The binder covers a patch of the citrate lyase acyl carrier protein from Bacillota that is built around a glutamate-rich helix, with strand and loop residues along its edges. All that is said here about binding comes from computed structures and outcomes, not from measurements.

Target sequence: MKLIRNGTCGSLQSNDCLVKVSKNSSNENKIIIESIVKEEFGEEIQEVIVNKLNELDIESCIVEIEDKGALNFTISARVETAIRRAI

Starting antibody Fv: VH: QVQLQQSGAELVKPGASVKLSCTPSGFTITDASMQWVKQRPEQGLEWIGRISLKFDELKYDPKFQGKATITADTSSNTAYLQLSSLTSEDTAVYYCASILLFEANGRAMNYWGQGTTVTVSS VL: DIEMTQSPSSLGVSVGEKVTMSCKSSQNLVSSRSGKNYLAWYQQKPGQSPKLLIYWASTRASGVPDRFTGTGSGTDFTLTISSVKAEDLAVYYCQQTLSYPFTFGAGTKLELK

Here is the predicted structure of the unmutated complex.
Amino acid sequence: MKLIRNGTCGSLQSNDCLVKVSKNSSNENKIIIESIVKEEFGEEIQEVIVNKLNELDIESCIVEIEDKGALNFTISARVETAIRRAI
Amino acid sequence: QVQLQQSGAELVKPGASVKLSCTPSGFTITDASMQWVKQRPEQGLEWIGRISLKFDELKYDPKFQGKATITADTSSNTAYLQLSSLTSEDTAVYYCASILLFEANGRAMNYWGQGTTVTVSS
Amino acid sequence: DIEMTQSPSSLGVSVGEKVTMSCKSSQNLVSSRSGKNYLAWYQQKPGQSPKLLIYWASTRASGVPDRFTGTGSGTDFTLTISSVKAEDLAVYYCQQTLSYPFTFGAGTKLELK
């Protein structure tokens, strides 16, 4: 699937995350993570996002996440909704 | 193709230091976690530590604190392992290994260098 | 540190036999954030670097033959080779990657006998 617009989902409230997705000019995905637990869980957050992009067959997008301590299933759901709003 | 090219074998005297290098091809080290593993002759694998530049993470097994120093240089796309105050117990093969951040592998090391033999002899 | 215990330490087999080896951890390897087991299996043939076989306890790495199967959860894990080939003679290591330091088991050596 390919993005045709920007998409956004989530919030900056405690235990949530704000996800923004947009087109990437290159033929690859780019993931930009800001999280209050970045040093400890950044790699796991990266894995959650990568898994969701693969599930949705997204090969080229920019994902920006601002995480305020969201659980993995919340991150996954926000990414999916943001993508679906962008296709 | 992804490859990890390690520096050549080292024969060193006790008390010296050595700096081993690991240069990937097929990816940049900012897209990876670079790790080091020790294997003494006919012994098992020991995890030394890792560096992840994207997440500003540098971790060591406590057994290697003060012995090992892991660094990376993005301009040369190279990770390094420095071993200080060498003793006969540091005689081993040292592997670099990596996890690519766009591969969700549960921190499993999917790519390995050929290993660098360090021999500490008096 | 999470202690990883592998058994047996060595195992003699004939080509074509089914082989099972055990890896047990001193702590539960399920991540509370993902629900996945952070357990990997590696193969090391004589004179070679280790090679990843299995990650997340049961997921086969790319290019690994389907005769290799990882099973188990929590603290008890098993690697099975359904029909051993001569090229499978190696030492097999498990590793936990849940918490630092990412400890290895002592290995199980697979030999022809």
């Amino acid at each position: 699937m390919k993005l045709i617009r920007n998409g956004t989902c989530g919030s900056l409230q405690s235990n949530d995350c704000l996800v923004k997705v947009s087109k990437n000019s290159s033929n690859e995905n780019k993931i930009i993570i800001e999280s209050i637990v970045k040093e400890e869980f950044g790699e796991e957050i990266q894995e959650v996002i990568v898994n969701k992009l693969n599930e949705l067959d997204i090969e080229s997008c920019i994902v920006e996440i601002e995480d305020k301590g969201a659980l993995n299933f919340t991150i996954s759901a926000r990414v999916e909704t943001a993508i679906r709003r962008a296709i | 193709q992804v490859q990890l090219q390690q520096s050549g074998a080292e024969l060193v005297k006790p008390g010296a230091s050595v700096k081993l290098s690991c240069t990937p091809s097929g990816f940049t080290i900012t897209d990876a976690s670079m790790q080091w593993v020790k294997q003494r002759p006919e012994q098992g694998l020991e995890w030394i530590g890792r560096i992840s530049l994207k997440f500003d993470e540098l971790k060591y097994d406590p057994k290697f604190q003060g012995k090992a120093t892991i660094t990376a240089d993005t301009s040369s796309n190279t990770a390094y392992l420095q071993l200080s105050s060498l003793t006969s117990e540091d005689t081993a093969v040292y592997y670099c290994a990596s996890i690519l951040l766009f591969e969700a592998n549960g921190r499993a090391m999917n790519y390995w260098g050929q290993g660098t033999t360090v021999t500490v002899s008096s | 540190d999470i202690e990883m215990t592998q058994s047996p330490s060595s195992l003699g087999v004939s080509v074509g036999e089914k082989v099972t080896m055990s890896c047990k951890s001193s702590q539960n390897l399920v991540s509370s954030r993902s629900g996945k087991n952070y357990l990997a299996w590696y193969q090391q043939k004589p004179g070679q670097s280790p090679k990843l076989l299995i990650y997340w306890a049961s997921t086969r790495a790319s290019g690994v033959p389907d005769r290799f199967t990882g099973t188990g959860s929590g603290t008890d894990f098993t690697l099975t080779i359904s029909s051993v080939k001569a090229e499978d003679l190696a030492v097999y290591y498990c590793q936990q990657t849940l918490s630092y330091p990412f400890t290895f088991g002592a290995g199980t050596k697979l030999e022809l006998k």

Binder residues are marked HC (heavy chain) or LC (light chain), and unmarked residues belong to the target. Numbering runs sequentially along each chain. Each step is compared with the parent sequence, the best design up to that point.

Problem. HC Lys54 in CDR-H2 hydrogen-bonds to Gln46 and the backbone of Ile31. In CDR-H3, HC Phe102 rests on Asn29 and Ile31, and the HC Gly106 backbone bonds to Glu47. What follows from HC Lys54Leu + HC Phe102Leu + HC Gly106Tyr?

Solution. Predicted affinity falls sharply, and the parent sequence stays. The model cannot place the binder reliably, so there are no contacts to interpret. Losing the lysine's hydrogen bonds or the glycine's flexibility could contribute.

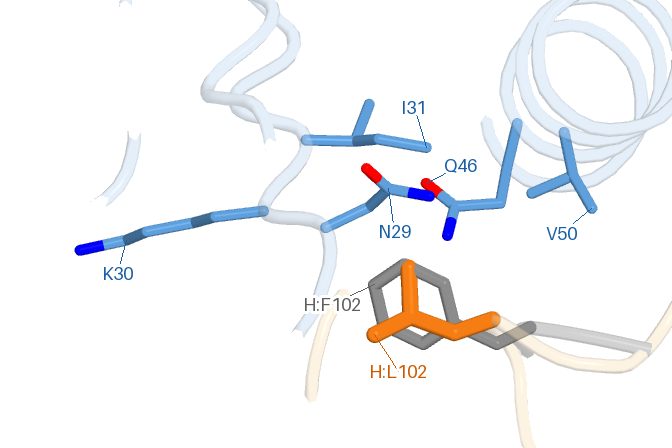
HC Phe102Leu near Asn29, Ile31 and Gln46, with the old side chain gray, the new one orange and target residues blue. Dashes in these pictures mark polar contacts in a single prediction; a bond that most other predictions lack is treated as absent in the text.

Problem. HC Leu101 lies against Glu43 and Gln46, and HC Arg107 forms a salt bridge with Glu43. How does CDR-H3 take HC Leu101Phe + HC Phe102Leu + HC Gly106Ala + HC Arg107Ile?

Solution. This step lowers predicted affinity and is dropped. Again the binding mode is uncertain. Removing a positive charge opposite an acidic helix is a plausible cost, though it comes mixed with the other mutations.

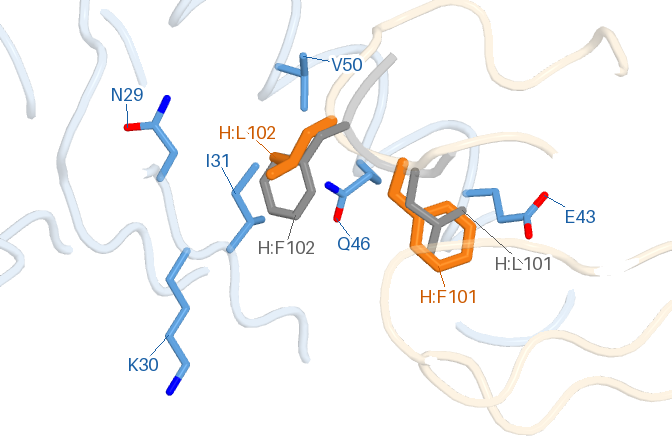
HC Leu101Phe and HC Phe102Leu near Ile31, Glu43 and Gln46.

Problem. LC Arg33 in CDR-L1 leans on Phe41 and Glu44 and hydrogen-bonds to Asn72 and the Ala70 backbone. What does LC Arg33Ser do?

Solution. Predicted affinity holds about level, and the parent sequence is retained. The serine only packs against Asn72, but HC Ser33 and HC Ser52 gain hydrogen bonds to Glu43, perhaps compensating. A well-connected residue can apparently be dispensable.

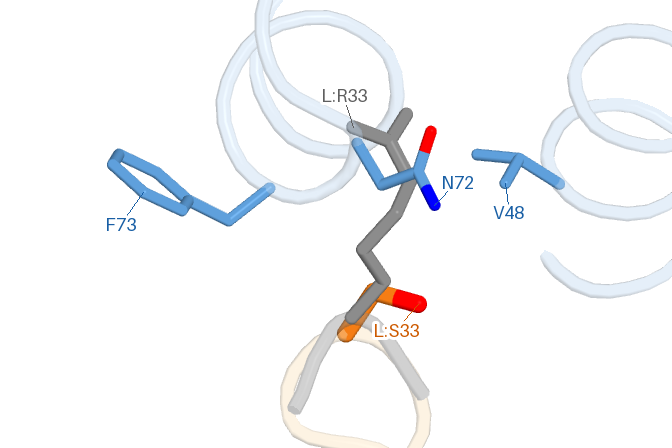
LC Arg33Ser near Val48, Asn72 and Phe73, with the old binder laid onto the new pose.

Problem. HC Ile99 in CDR-H3 has no lasting contact with the target. What comes of HC Ile99Thr?

Solution. Predicted affinity rises, giving a new parent sequence. The threonine also stays off the target, but HC Arg107 now packs against Glu43. The smaller, more polar residue may act indirectly, through the shape of the loop.

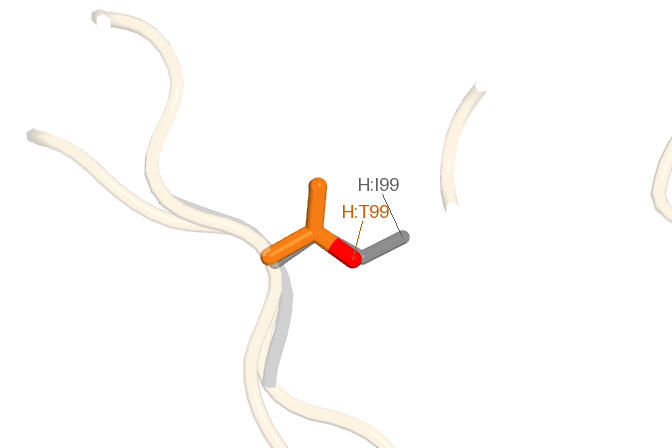
HC Ile99Thr, with no target residue close enough to draw.

Problem. With HC Arg107 lying against Glu43, what is the effect of HC Arg107His?

Solution. The mutation is discarded because predicted affinity falls. Histidine still meets Glu43, while LC Ser34 loses a backbone hydrogen bond to Glu44. Shorter and mostly neutral, histidine probably complements the acidic surface less well than arginine.

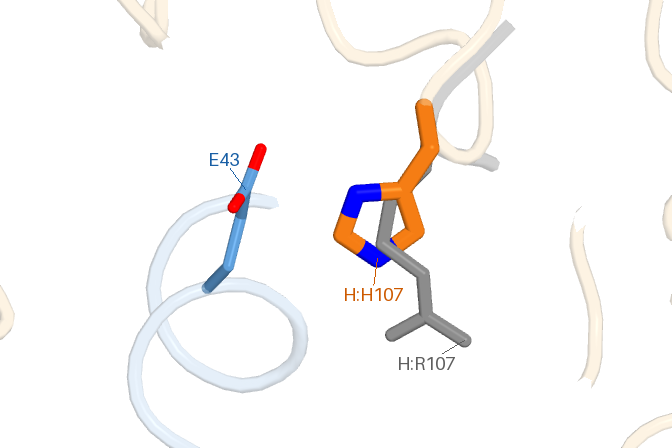
HC Arg107His beside Glu43.

Problem. HC Ser33 in CDR-H1 just grazes Glu43, and HC Glu57 in CDR-H2 sits near that same negative charge. HC Lys54 still bonds to Ile31 and Gln46, and HC Phe102 covers Asn29 and Ile31. What about HC Ser33Asn + HC Lys54Phe + HC Glu57Asp + HC Phe102Leu?

Solution. Predicted affinity rises steeply, and this becomes the parent sequence. HC Asn33 hydrogen-bonds to Glu43, HC Phe54 settles on Ile31 and Ile33, and the shorter HC Asp57 stays clear of the target. HC Leu102 keeps the phenylalanine's partners, and HC Arg107 forms salt bridges with Glu43 and Glu44.

Better hydrophobic contact and less repulsion are likely contributors, but no mutation can be credited alone. HC Phe102Leu was also in the first two steps, so its company evidently matters.

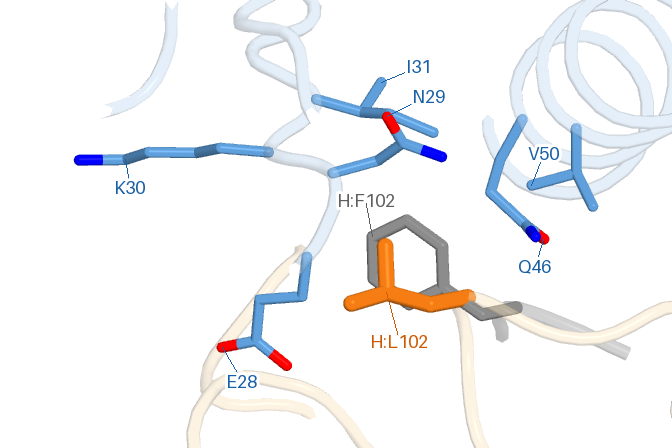
HC Phe102Leu near Glu28, Asn29 and Ile31.

Problem. HC Asn33 bonds to Glu43, HC Gly106 brushes Glu47, and LC Arg33 reaches Phe41, Glu44, Ile45, Ala70 and Asn72. How does HC Asn33Lys + HC Gly106Tyr + LC Arg33Gln fare?

Solution. A large fall in predicted affinity rules it out. HC Lys33 forms salt bridges with Glu43 and Glu47, HC Tyr106 contacts Glu47, Val50 and Asn51, and LC Gln33 meets Glu44, Val48 and Asn72. Yet the binder shifts, and HC Leu101 and HC Arg107 lose packing on Gln46 and Glu43, respectively. The added bulk may disturb the fit by more than the new contacts repay.

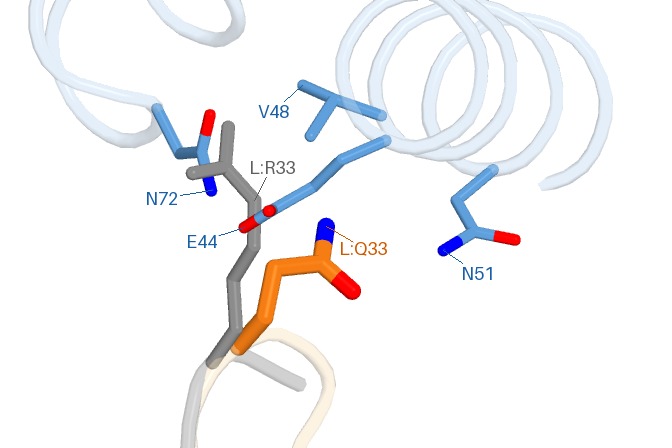
LC Arg33Gln near Glu44, Val48 and Asn72, with the old binder laid onto the new pose.

Problem. HC Leu58 in CDR-H2 makes no regular contact with the target. What does HC Leu58Ile bring?

Solution. Predicted affinity is essentially unchanged, as is plausible for a similar side chain that also stays off the target. The parent sequence keeps its leucine.

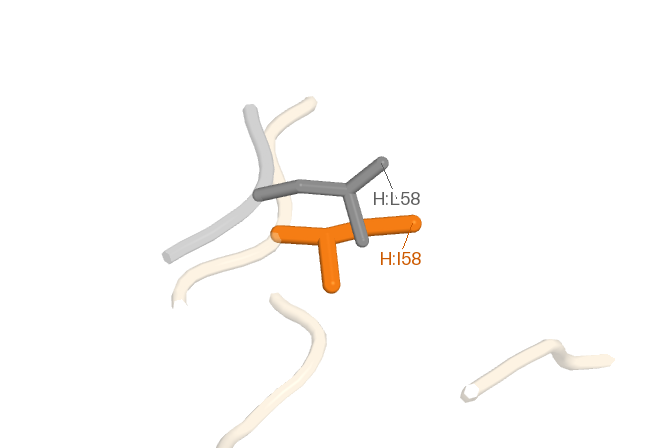
HC Leu58Ile, with no target residue near enough to show.

Problem. HC Leu101 packs against Gln46 and hydrogen-bonds to it through the backbone. What happens with HC Leu101Trp?

Solution. Predicted affinity falls, so leucine remains. Tryptophan keeps those contacts and also reaches Glu43, but HC Leu102 leaves Ile31 and HC Arg107 loses a salt bridge with Glu47. Despite some gains elsewhere, the large ring seems to unsettle its neighbours.

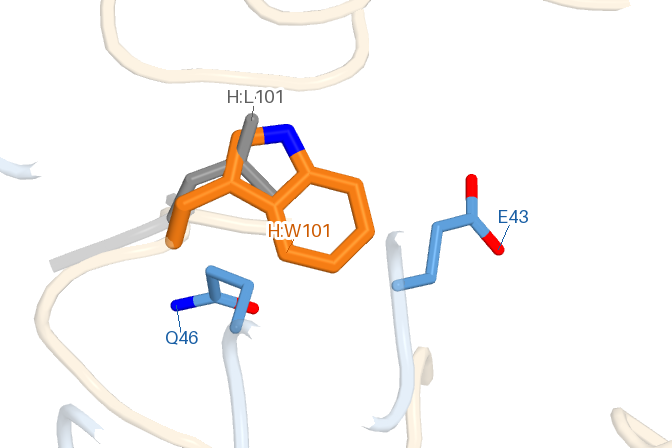
HC Leu101Trp beside Glu43 and Gln46.

Problem. HC Phe54 covers Ile31 and Ile33, and HC Ala104 in CDR-H3 skims Val50 and Asn51. LC Ser31 in CDR-L1 hydrogen-bonds to Glu44, as LC Tyr100 in CDR-L3 does to Glu43. Where does HC Phe54Tyr + HC Ala104Val + LC Ser31Leu + LC Tyr100Phe lead?

Solution. Predicted affinity falls a long way, and the set is rejected. HC Tyr54 trades its packing for a bond to the Ile31 backbone, while HC Val104 packs on Val50 and Asn51. LC Leu31 merely rests on Glu44, LC Phe100 loses Glu43, and HC Asn33 loses its bond there too. Stripping hydroxyls from beside the carboxylates while adding one beside the isoleucines probably mismatches both surfaces.

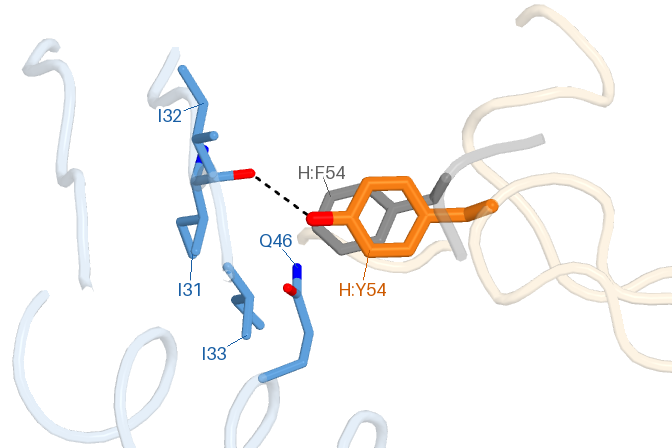
HC Phe54Tyr near Ile31, Ile33 and Gln46.

Problem. HC Arg50 in CDR-H2 forms a salt bridge with Glu43. What does HC Arg50Asn do?

Solution. With predicted affinity down, the parent sequence stands. Asparagine makes no stable contact, and the HC Arg107 bridge to Glu47 also goes. The position likely needs arginine's reach, its charge, or both.

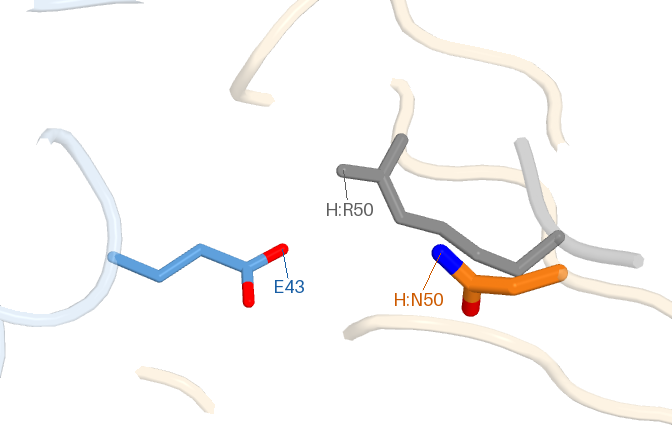
HC Arg50Asn near Glu43.

Problem. Besides the HC Arg50 bridge, the parent sequence has HC Leu102 on Asn29 and Ile31, and HC Gly106 faintly touching Glu47. What results from HC Arg50Asn + HC Leu102Val + HC Gly106Thr?

Solution. Here predicted affinity falls heavily, no dependable binding mode emerges, and nothing is kept. The loss exceeds that of HC Arg50Asn alone, suggesting that one or both branched residues suit CDR-H3 poorly.

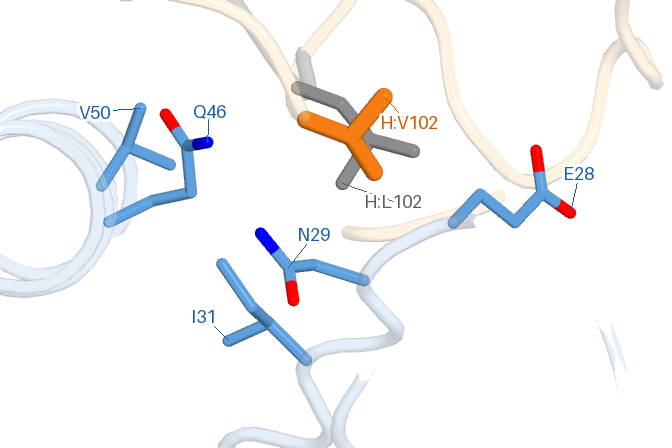
HC Leu102Val near Glu28, Asn29 and Ile31.

Problem. How does HC Arg50Tyr, an aromatic replacement for the arginine paired with Glu43, compare?

Solution. Predicted affinity falls, and arginine stays. Tyrosine hardly meets Glu43, and HC Arg107 again loses its Glu47 bridge. Since neither a small nor a large neutral residue substitutes, charge probably matters here.

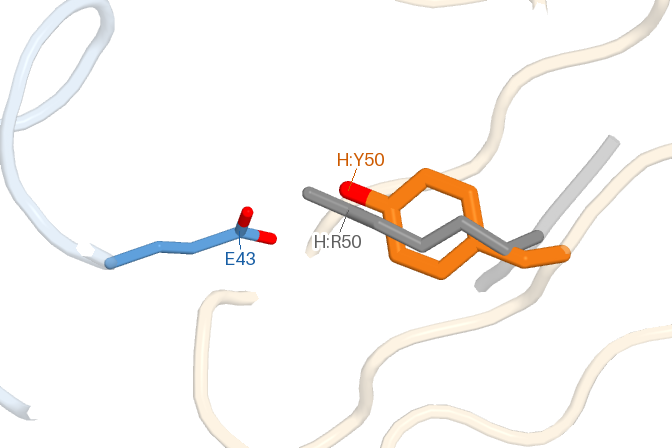
HC Arg50Tyr near Glu43.

Problem. HC Phe55 in CDR-H2 lies over Gly42 and Glu43. What follows from HC Phe55Pro?

Solution. The fall in predicted affinity is large, and the mutation is left behind. Proline touches Lys38 instead, HC Phe54 comes off Ile33, and HC Leu101 stops packing on Gln46. A flat ring probably fits the space that Gly42 leaves on the helix, whereas proline covers less and may distort the loop.

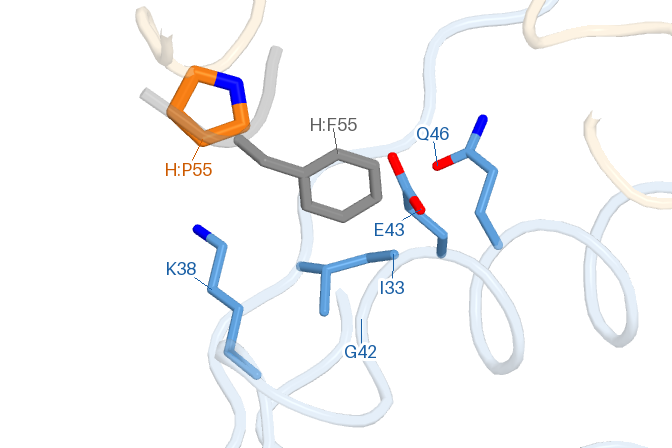
HC Phe55Pro near Lys38, Gly42 and Glu43.

Problem. HC Leu100, HC Asn105 and HC Asn110, all in CDR-H3, lack consistent target contacts. What comes of HC Leu100Asn + HC Asn105Arg + HC Asn110Ser?

Solution. Predicted affinity rises, and these mutations enter the parent sequence. Only HC Arg105 reaches the target, brushing Glu47. The HC Glu103 backbone now bonds to Gln46 and HC Ala104 packs on Glu47 and Val50, although HC Leu102 leaves Asn29 and Ile31 and HC Arg107 gives up its Glu47 bridge. A reseated loop or the added positive charge may be responsible, but the contacts do not settle which.

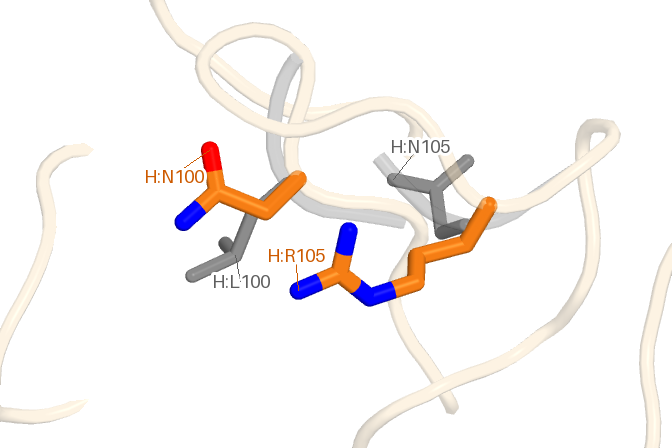
HC Asn105Arg and HC Leu100Asn, with no target residue close enough to draw.

That design is the best overall, with a confidently modelled interface and predicted affinity far above the start. It carries HC Ser33Asn + HC Lys54Phe + HC Glu57Asp + HC Ile99Thr + HC Leu100Asn + HC Phe102Leu + HC Asn105Arg + HC Asn110Ser.

Final sequence: VH: QVQLQQSGAELVKPGASVKLSCTPSGFTITDANMQWVKQRPEQGLEWIGRISLFFDDLKYDPKFQGKATITADTSSNTAYLQLSSLTSEDTAVYYCASTNLLEARGRAMSYWGQGTTVTVSS VL: DIEMTQSPSSLGVSVGEKVTMSCKSSQNLVSSRSGKNYLAWYQQKPGQSPKLLIYWASTRASGVPDRFTGTGSGTDFTLTISSVKAEDLAVYYCQQTLSYPFTFGAGTKLELK

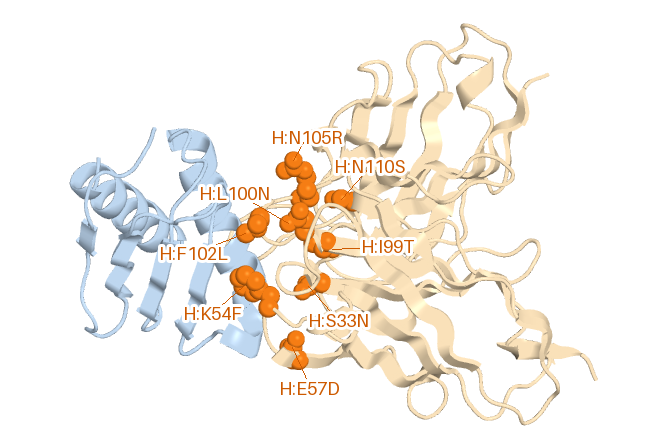
The whole final complex, with the target pale blue, the binder pale orange and side chains that differ from the start as orange spheres.

What, then, does this target want? The predictions favor meeting Glu43, Glu44 and Glu47 with positive charges and hydrogen-bond donors. Arginines at HC 50 and HC 107 have the clearest support, with HC Asn33, LC Ser31, LC Tyr38 and LC Tyr100 completing the modelled network. They also favor phenylalanine at HC 55 over Gly42 and, on the evidence of combined mutations, at HC 54 over Ile31 and Ile33. Leucine suits HC 101 beside Gln46, and polar residues at HC 99 and perhaps HC 100 appear to help indirectly.

The predictions argue against neutralizing those arginines, putting proline at HC 55, enlarging HC 101 or, less certainly, removing the light-chain hydroxyls that face the glutamates. HC Gly106 is best left alone, since every step replacing it lowers predicted affinity, though none tests it separately.